The target is the anti-sigma factor antagonist from Thermodesulfobacteriota.

Target sequence: MRHRMKLEHEEKDGVVCVRIAGRLDADSASQAETTLKGLLKEGKTRLVFDLGQMDYISSAGLRVILMTVKELQNRKGKVVLSALTPYVREIFDVSNFSSIIPITDTVEAGFQKV

Starting binder sequence: GDDDDDDDDDDDRKFIRRMERRLNILQNFIAEYEEILESENEEEKEHARLFERWLRAFFQEQFRKLKNSPDPEHRELYRAFAALFRRLERIMQ

Structure prediction before any mutation:
């Protein structure tokens, strides 16, 4: 698989920036879910997703993102999606995710919203 | 930059290409849903049902955009979206 998923995260000023690169699909969704659930168990409540290196996201990947967003909302946390490529943005639009989750053009703008 | 552009044709071609991309995305989603619904994982099935509700809203938006157009290409797109929507309804029931 040429576009293996990579998920990295780091915390700055109380905000976790989660960078996802490559393809978030059925093959990689459980790895992403495990990491994101771990962050939530650690009590993280302010997340910025940097999706600028994401090539593709499937419905399995969208489900992982959605469940993370809903859990943050239940905890009165904040989450934003940032830097989406045009094709990935279209996928979020098809799924109606863009009407539910704040999206920013840049990661920096995302940090200001959370 | 677009000294020789025909704005109407260019905008319509961009709209058609965008709708074709959306059809491709939806076809992939529906194929994935068929696989999930054949699985034994009840939690995964429940999450798929929640996501399906959002897709229904998206289909309705596309139908609204296309339903009254006399353009043969828009009517073909409408039929393609309608076929995918009926497929979604069958597999989610």

All structures and binding effects described here are computed; none is measured in a laboratory.

## Step 1: F58E

The first mutation, F58E, trades an aromatic ring on the binder's second helix for a negative charge. The starting design has no reliable placement on the target, so what F58 touches is unknown. The change is predicted to weaken binding. The variant cannot be placed either, leaving no contacts to explain the result, and the starting design remains the running best.

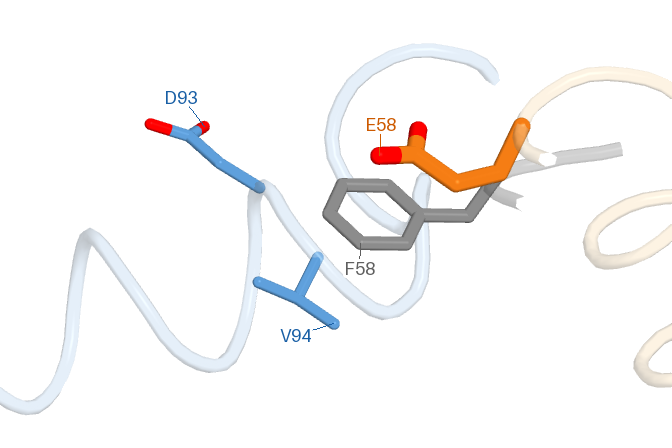
Binder mutation F58E with target D93 and V94, showing the old side chain in gray, the new one in orange and target residues in blue. Dashes in these pictures mark polar contacts in a single prediction; only those that persist from model to model count as bonds in the text.

## Step 2: H47F

H47F replaces a histidine on helix 2, whose contacts are likewise unknown. This mutation is computed to be favorable and joins the running best. The binder now takes up a defined position, with F47 against target R63, L66 and M67. A nonpolar ring probably suits the leucine, the methionine and the arginine's hydrocarbon stem better than polar histidine does.

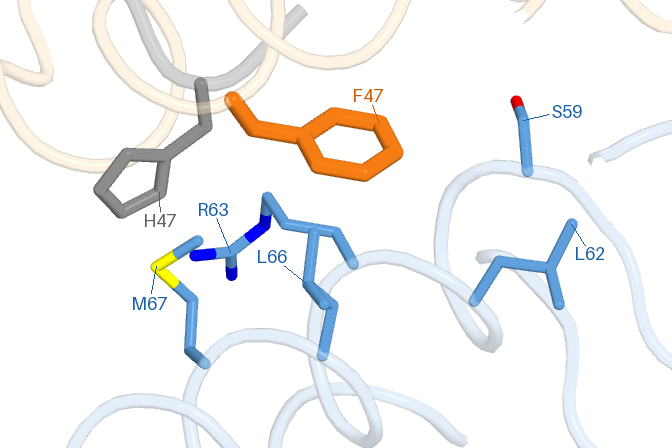
Binder mutation H47F with target S59, L62, R63, L66 and M67.

## Step 3: I25Y + F47Y

I25Y + F47Y puts a tyrosine on each of two binder helices. I25, on helix 1, rests against target E90, I91 and V94, while F47 meets target R63, L66 and M67. The pair is predicted to weaken binding and is dropped. No dependable binding position emerges. Extra bulk at 25 or a buried hydroxyl at 47 could be responsible, but the effects cannot be separated.

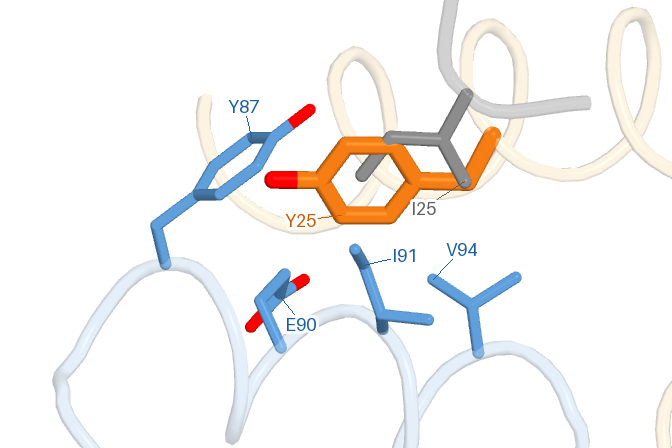
Binder mutation I25Y with target Y87, E90, I91 and V94.

## Step 4: E32V

E32V changes a helix 1 glutamate that lies against target S59 and hydrogen-bonds to both its side chain and its backbone. The substitution is computed to be unfavorable, so E32 stays. The variant's placement is uncertain. Valine's side chain cannot form hydrogen bonds, so the binder probably loses a polar anchor.

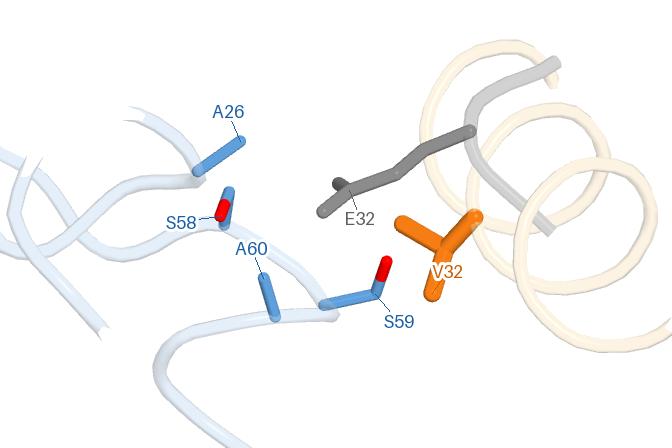
Binder mutation E32V, overlaid on the earlier design's pose, with target S58, S59 and A60.

## Step 5: I25L + E32F

I25L + E32F reshapes the side chain touching target E90, I91 and V94 and replaces the glutamate bonded to target S59. Binding is predicted to weaken, and neither mutation is kept. The model no longer settles on a complex. Like valine, phenylalanine cannot reproduce the glutamate's hydrogen bonds, though leucine's different branching at 25 may also contribute.

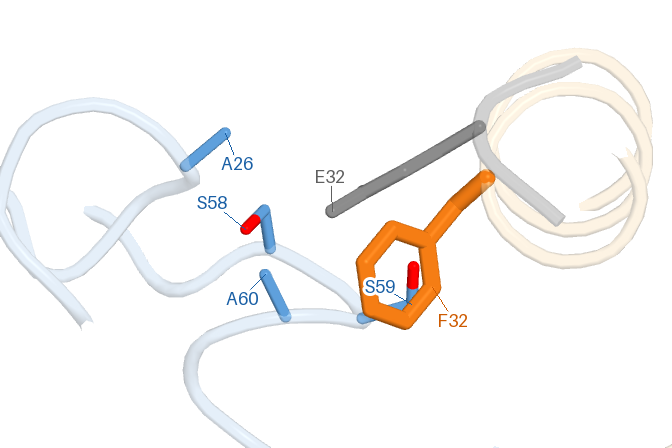
Binder mutation E32F, overlaid on the earlier design's pose, with target S58, S59 and A60.

## Step 6: R22D

R22D reverses the charge of a helix 1 arginine that forms a salt bridge with target E90 and leans on target V94. The reversal is computed to be unfavorable and is discarded. The variant has no trustworthy pose. Aspartate would plausibly repel E90, and it offers little nonpolar surface to cover V94.

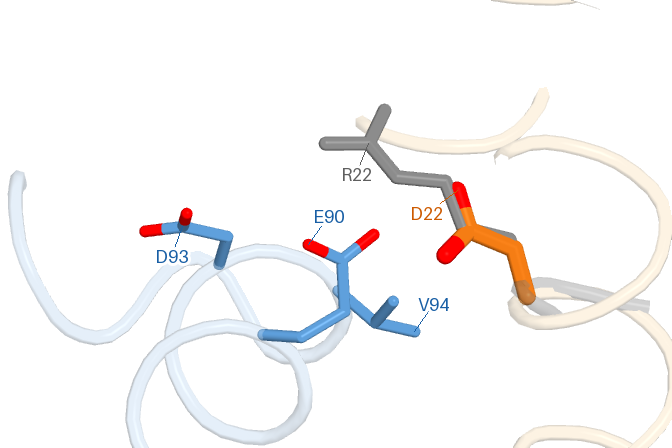
Binder mutation R22D, overlaid on the earlier design's pose, with target E90, D93 and V94.

## Step 7: R22F + F58L

R22F + F58L alters two binder residues that touch target V94, with R22 also supplying the salt bridge to target E90. Together they are predicted to weaken binding sharply, and the running best stands. The binder cannot be placed with confidence. The cost could come from losing the salt bridge, from shrinking the side chain at 58, or from both.

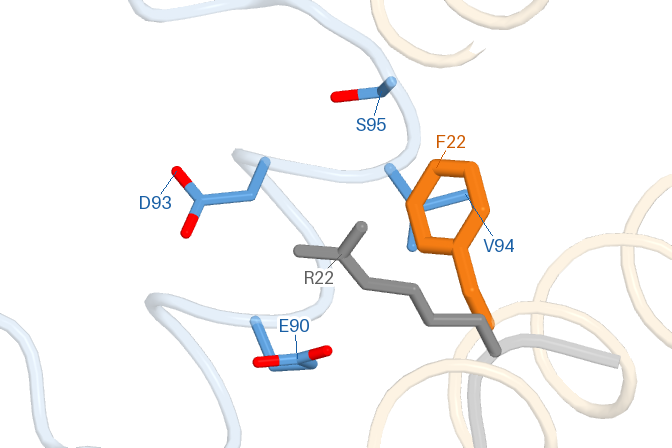
Binder mutation R22F, overlaid on the earlier design's pose, with target E90, D93, V94 and S95.

## Step 8: F29M + L50R

Next comes F29M + L50R. Binder F29, on helix 1, nestles among target S59, L62, I91 and V94, whereas L50, on helix 2, only grazes target L66. The combination is computed to be unfavorable and is set aside. With no clear pose, the reason is a guess: flexible methionine may fill the ring's space poorly, or arginine may bring charge too near a hydrophobic surface.

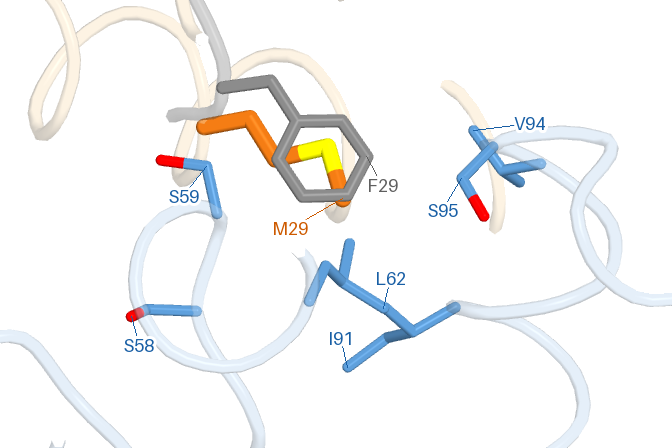
Binder mutation F29M with target S59, L62, I91, V94 and S95.

## Step 9: W54L

W54L shrinks a helix 2 tryptophan that contacts target L66, N96, F97 and I100. It is predicted to strengthen binding greatly, and the running best now carries H47F + W54L.

L54 sits against target N96 and F97, with a backbone hydrogen bond to N96. Although it no longer reaches L66 or I100, the smaller side chain may let the helix settle more comfortably against this part of the target. Touching more residues does not necessarily mean fitting better.

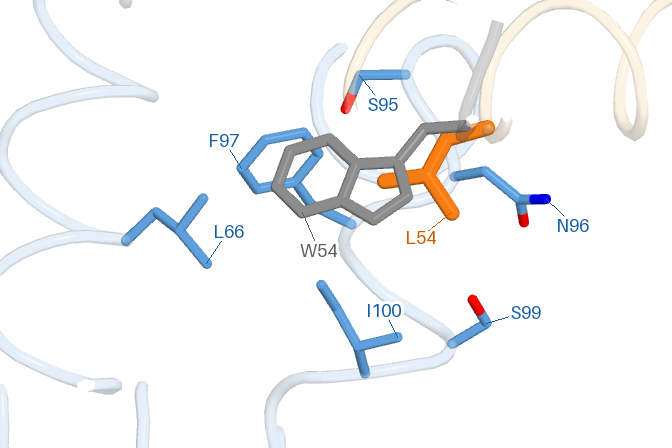
Binder mutation W54L with target L66, N96, F97 and I100.

## Step 10: E44Q + L54F

E44Q + L54F neutralizes a helix 2 glutamate that just brushes target R63 and enlarges the leucine beside target N96 and F97. The result is computed to be strongly unfavorable, so both mutations are left behind.

F54 touches target S95 and F97 but loses the hydrogen bond to N96, and Q44 skims target A60 and R63. Elsewhere, binder N24 gains a hydrogen bond to target Y87, and binder E32 gains bonds to target S58 and the A60 backbone. Meanwhile, binder F29 and L50 lose contact with target S95 and L66, respectively. A ring at 54 may shift the whole binder, consistent with tryptophan's poorer showing, though E44Q could share the blame.

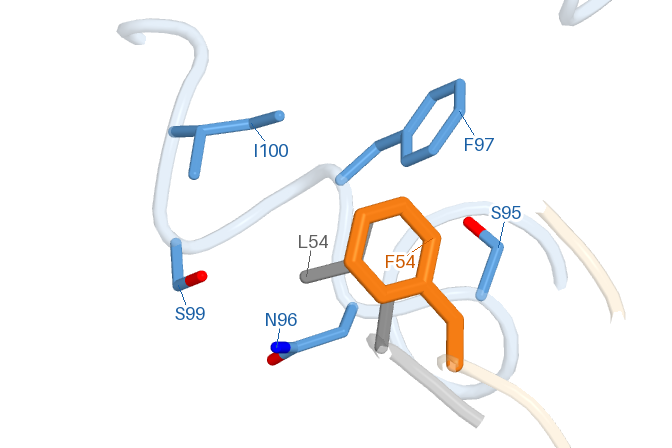
Binder mutation L54F with target S95, N96, F97 and I100.

## Step 11: F51L

F51L removes a helix 2 ring that presses against target S59, S95 and F97. The mutation is predicted to weaken binding, and F51 is retained. Leucine makes only glancing contact with S95 and F97, suggesting that this position needs the reach and broad face of phenylalanine.

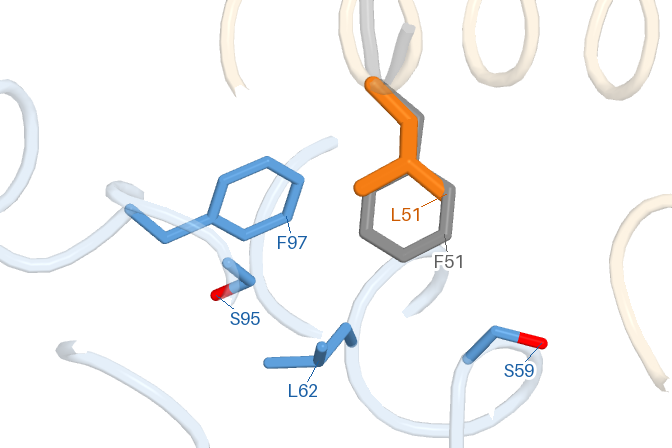
Binder mutation F51L with target S59, L62, S95 and F97.

## Step 12: L54A

L54A cuts the side chain beside target N96 and F97 down to a methyl group. This is computed to be highly unfavorable, and leucine stays. A54 still touches F97, but both the packing and the backbone hydrogen bond with N96 disappear. Binder position 54 appears to have a preferred size, with alanine too small and the aromatic residues probably too bulky.

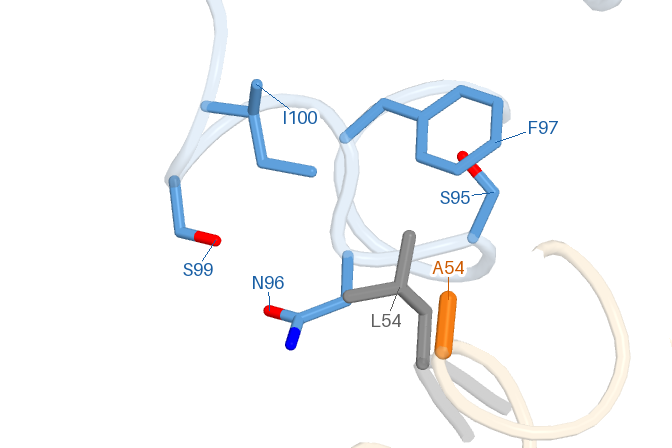
Binder mutation L54A with target S95, N96, F97 and I100.

## Step 13: R22D + K67E

R22D + K67E turns two positive binder residues negative. R22 contacts target V94 and pairs with target E90, while K67, on helix 2, has no consistent target partner. Binding is predicted to weaken substantially, and the pair is dropped. No reliable complex emerges. Repulsion from E90 is again plausible, but the running best has changed since step 6, so the larger setback cannot simply be assigned to K67E.

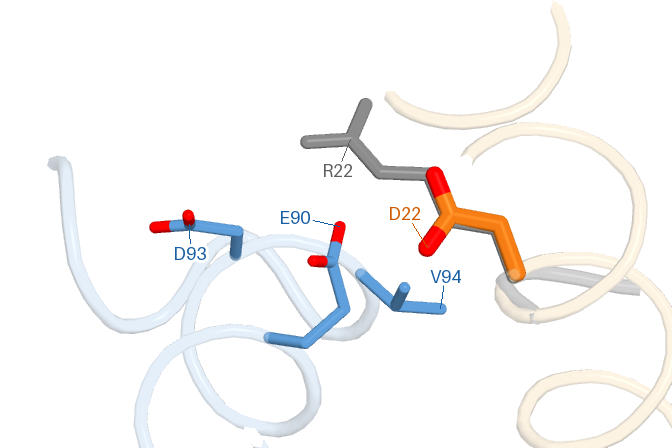
Binder mutation R22D, superimposed on the earlier design's pose, beside target E90, D93 and V94.

## Step 14: R22Y + Y33I

R22Y + Y33I replaces the same arginine beside target E90 and V94, along with a helix 1 tyrosine that makes no lasting target contact. The pair is predicted to strengthen binding, and both mutations enter the running best.

Y22 lies against E90 and V94 without the salt bridge, and I33 also lacks a steady partner. Binder F51 picks up target L62, while binder L50 lets go of target L66. Covering E90 and V94 may matter more than pairing charges, although Y33I could be helping indirectly through the binder's own packing. The result also hints that F58L contributes to the loss in step 7, where a similar ring occupies position 22.

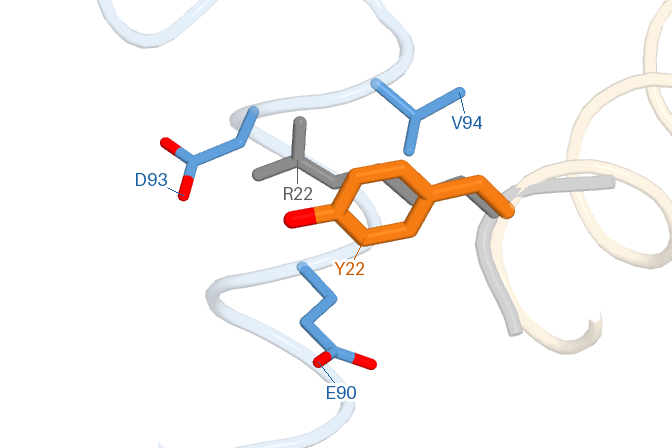
Binder mutation R22Y with target E90, D93 and V94.

## Step 15: M19L + I25R

M19L + I25R makes two changes on helix 1. M19 has no regular contact with the target, whereas I25 sits among target Y87, E90, I91 and V94. The combination is computed to be very unfavorable and is not kept. The binder's position becomes uncertain. A charge in the isoleucine's largely nonpolar niche is the likelier cause, though this step alone cannot rule out M19L.

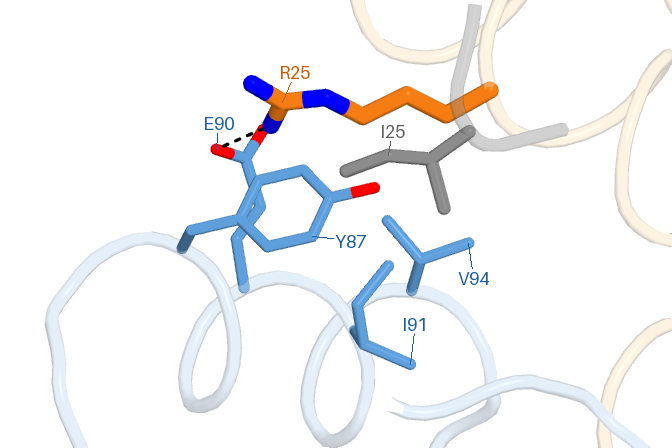
Binder mutation I25R with target Y87, E90, I91 and V94.

## Step 16: I25R

I25R now appears alone, replacing the isoleucine that touches target Y87, E90, I91 and V94. It is predicted to weaken binding severely, leaving the running best unchanged.

R25 forms a salt bridge with E90 and still meets Y87 and I91, but it loses V94. Binder E44, F58 and F59 gain contacts with target R63, N96 and V94, respectively, while binder F51 loses target L62 and binder L54 loses its packing against target N96. The new salt bridge apparently cannot repay the loss of a compact hydrophobic fit.

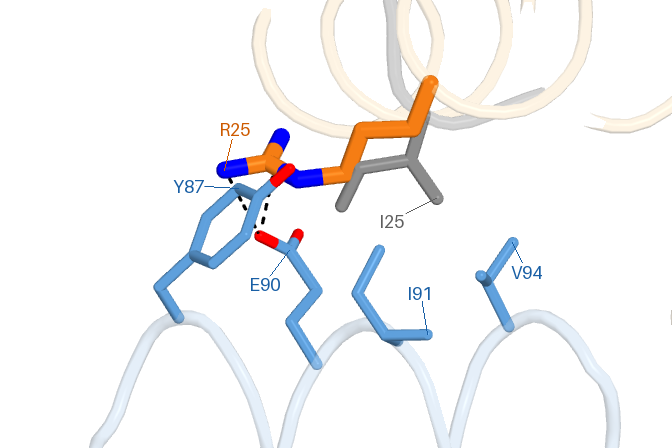
Binder mutation I25R among target Y87, E90, I91 and V94.

## The final design

The best design overall comes from step 14 and carries R22Y + Y33I + H47F + W54L. It has a confidently modelled interface and is predicted to bind far more strongly than the starting design.

Final binder sequence: GDDDDDDDDDDDRKFIRRMERYLNILQNFIAEIEEILESENEEEKEFARLFERLLRAFFQEQFRKLKNSPDPEHRELYRAFAALFRRLERIMQ

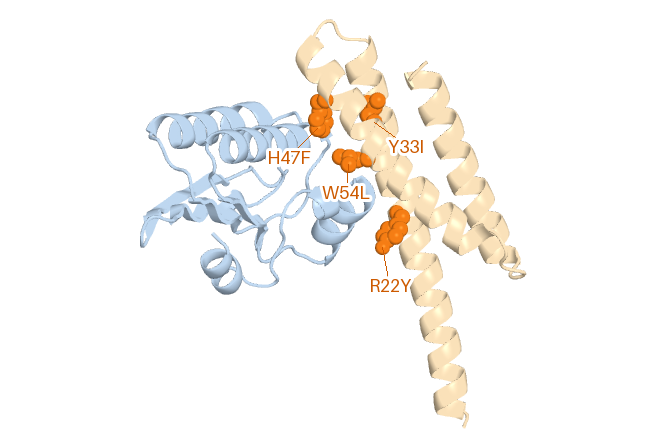
The whole final complex, with the target in pale blue, the binder in pale orange and side chains that differ from the start as orange spheres.

## What this target wants

The predictions favor a mostly hydrophobic face spread across two binder helices. On helix 1, compact I25 and aromatic F29 cover target I91 and V94, with binder L26 also touching V94. On helix 2, phenylalanine is favored at 47, against target L62, R63, L66 and F97, and at 51, against target S59, L62, S95 and F97. Binder position 54 does best with medium-sized leucine beside target N96 and F97, and binder F58 covers target D93 and V94.

Polar contacts complete the modelled interface. Binder E32 hydrogen-bonds to target S59, and binder R21, never varied here, forms a salt bridge with target E90. Binder position 22 appears to need a side chain long enough to lie across target E90 and V94, such as arginine or tyrosine, the latter tested only alongside Y33I.

The predictions argue against aspartate at binder position 22, arginine at 25, a nonpolar residue at 32, a smaller side chain at 51, and either alanine or a bulky ring at 54. They also caution against accepting a new salt bridge or hydrogen bond at the expense of well-fitted hydrophobic packing.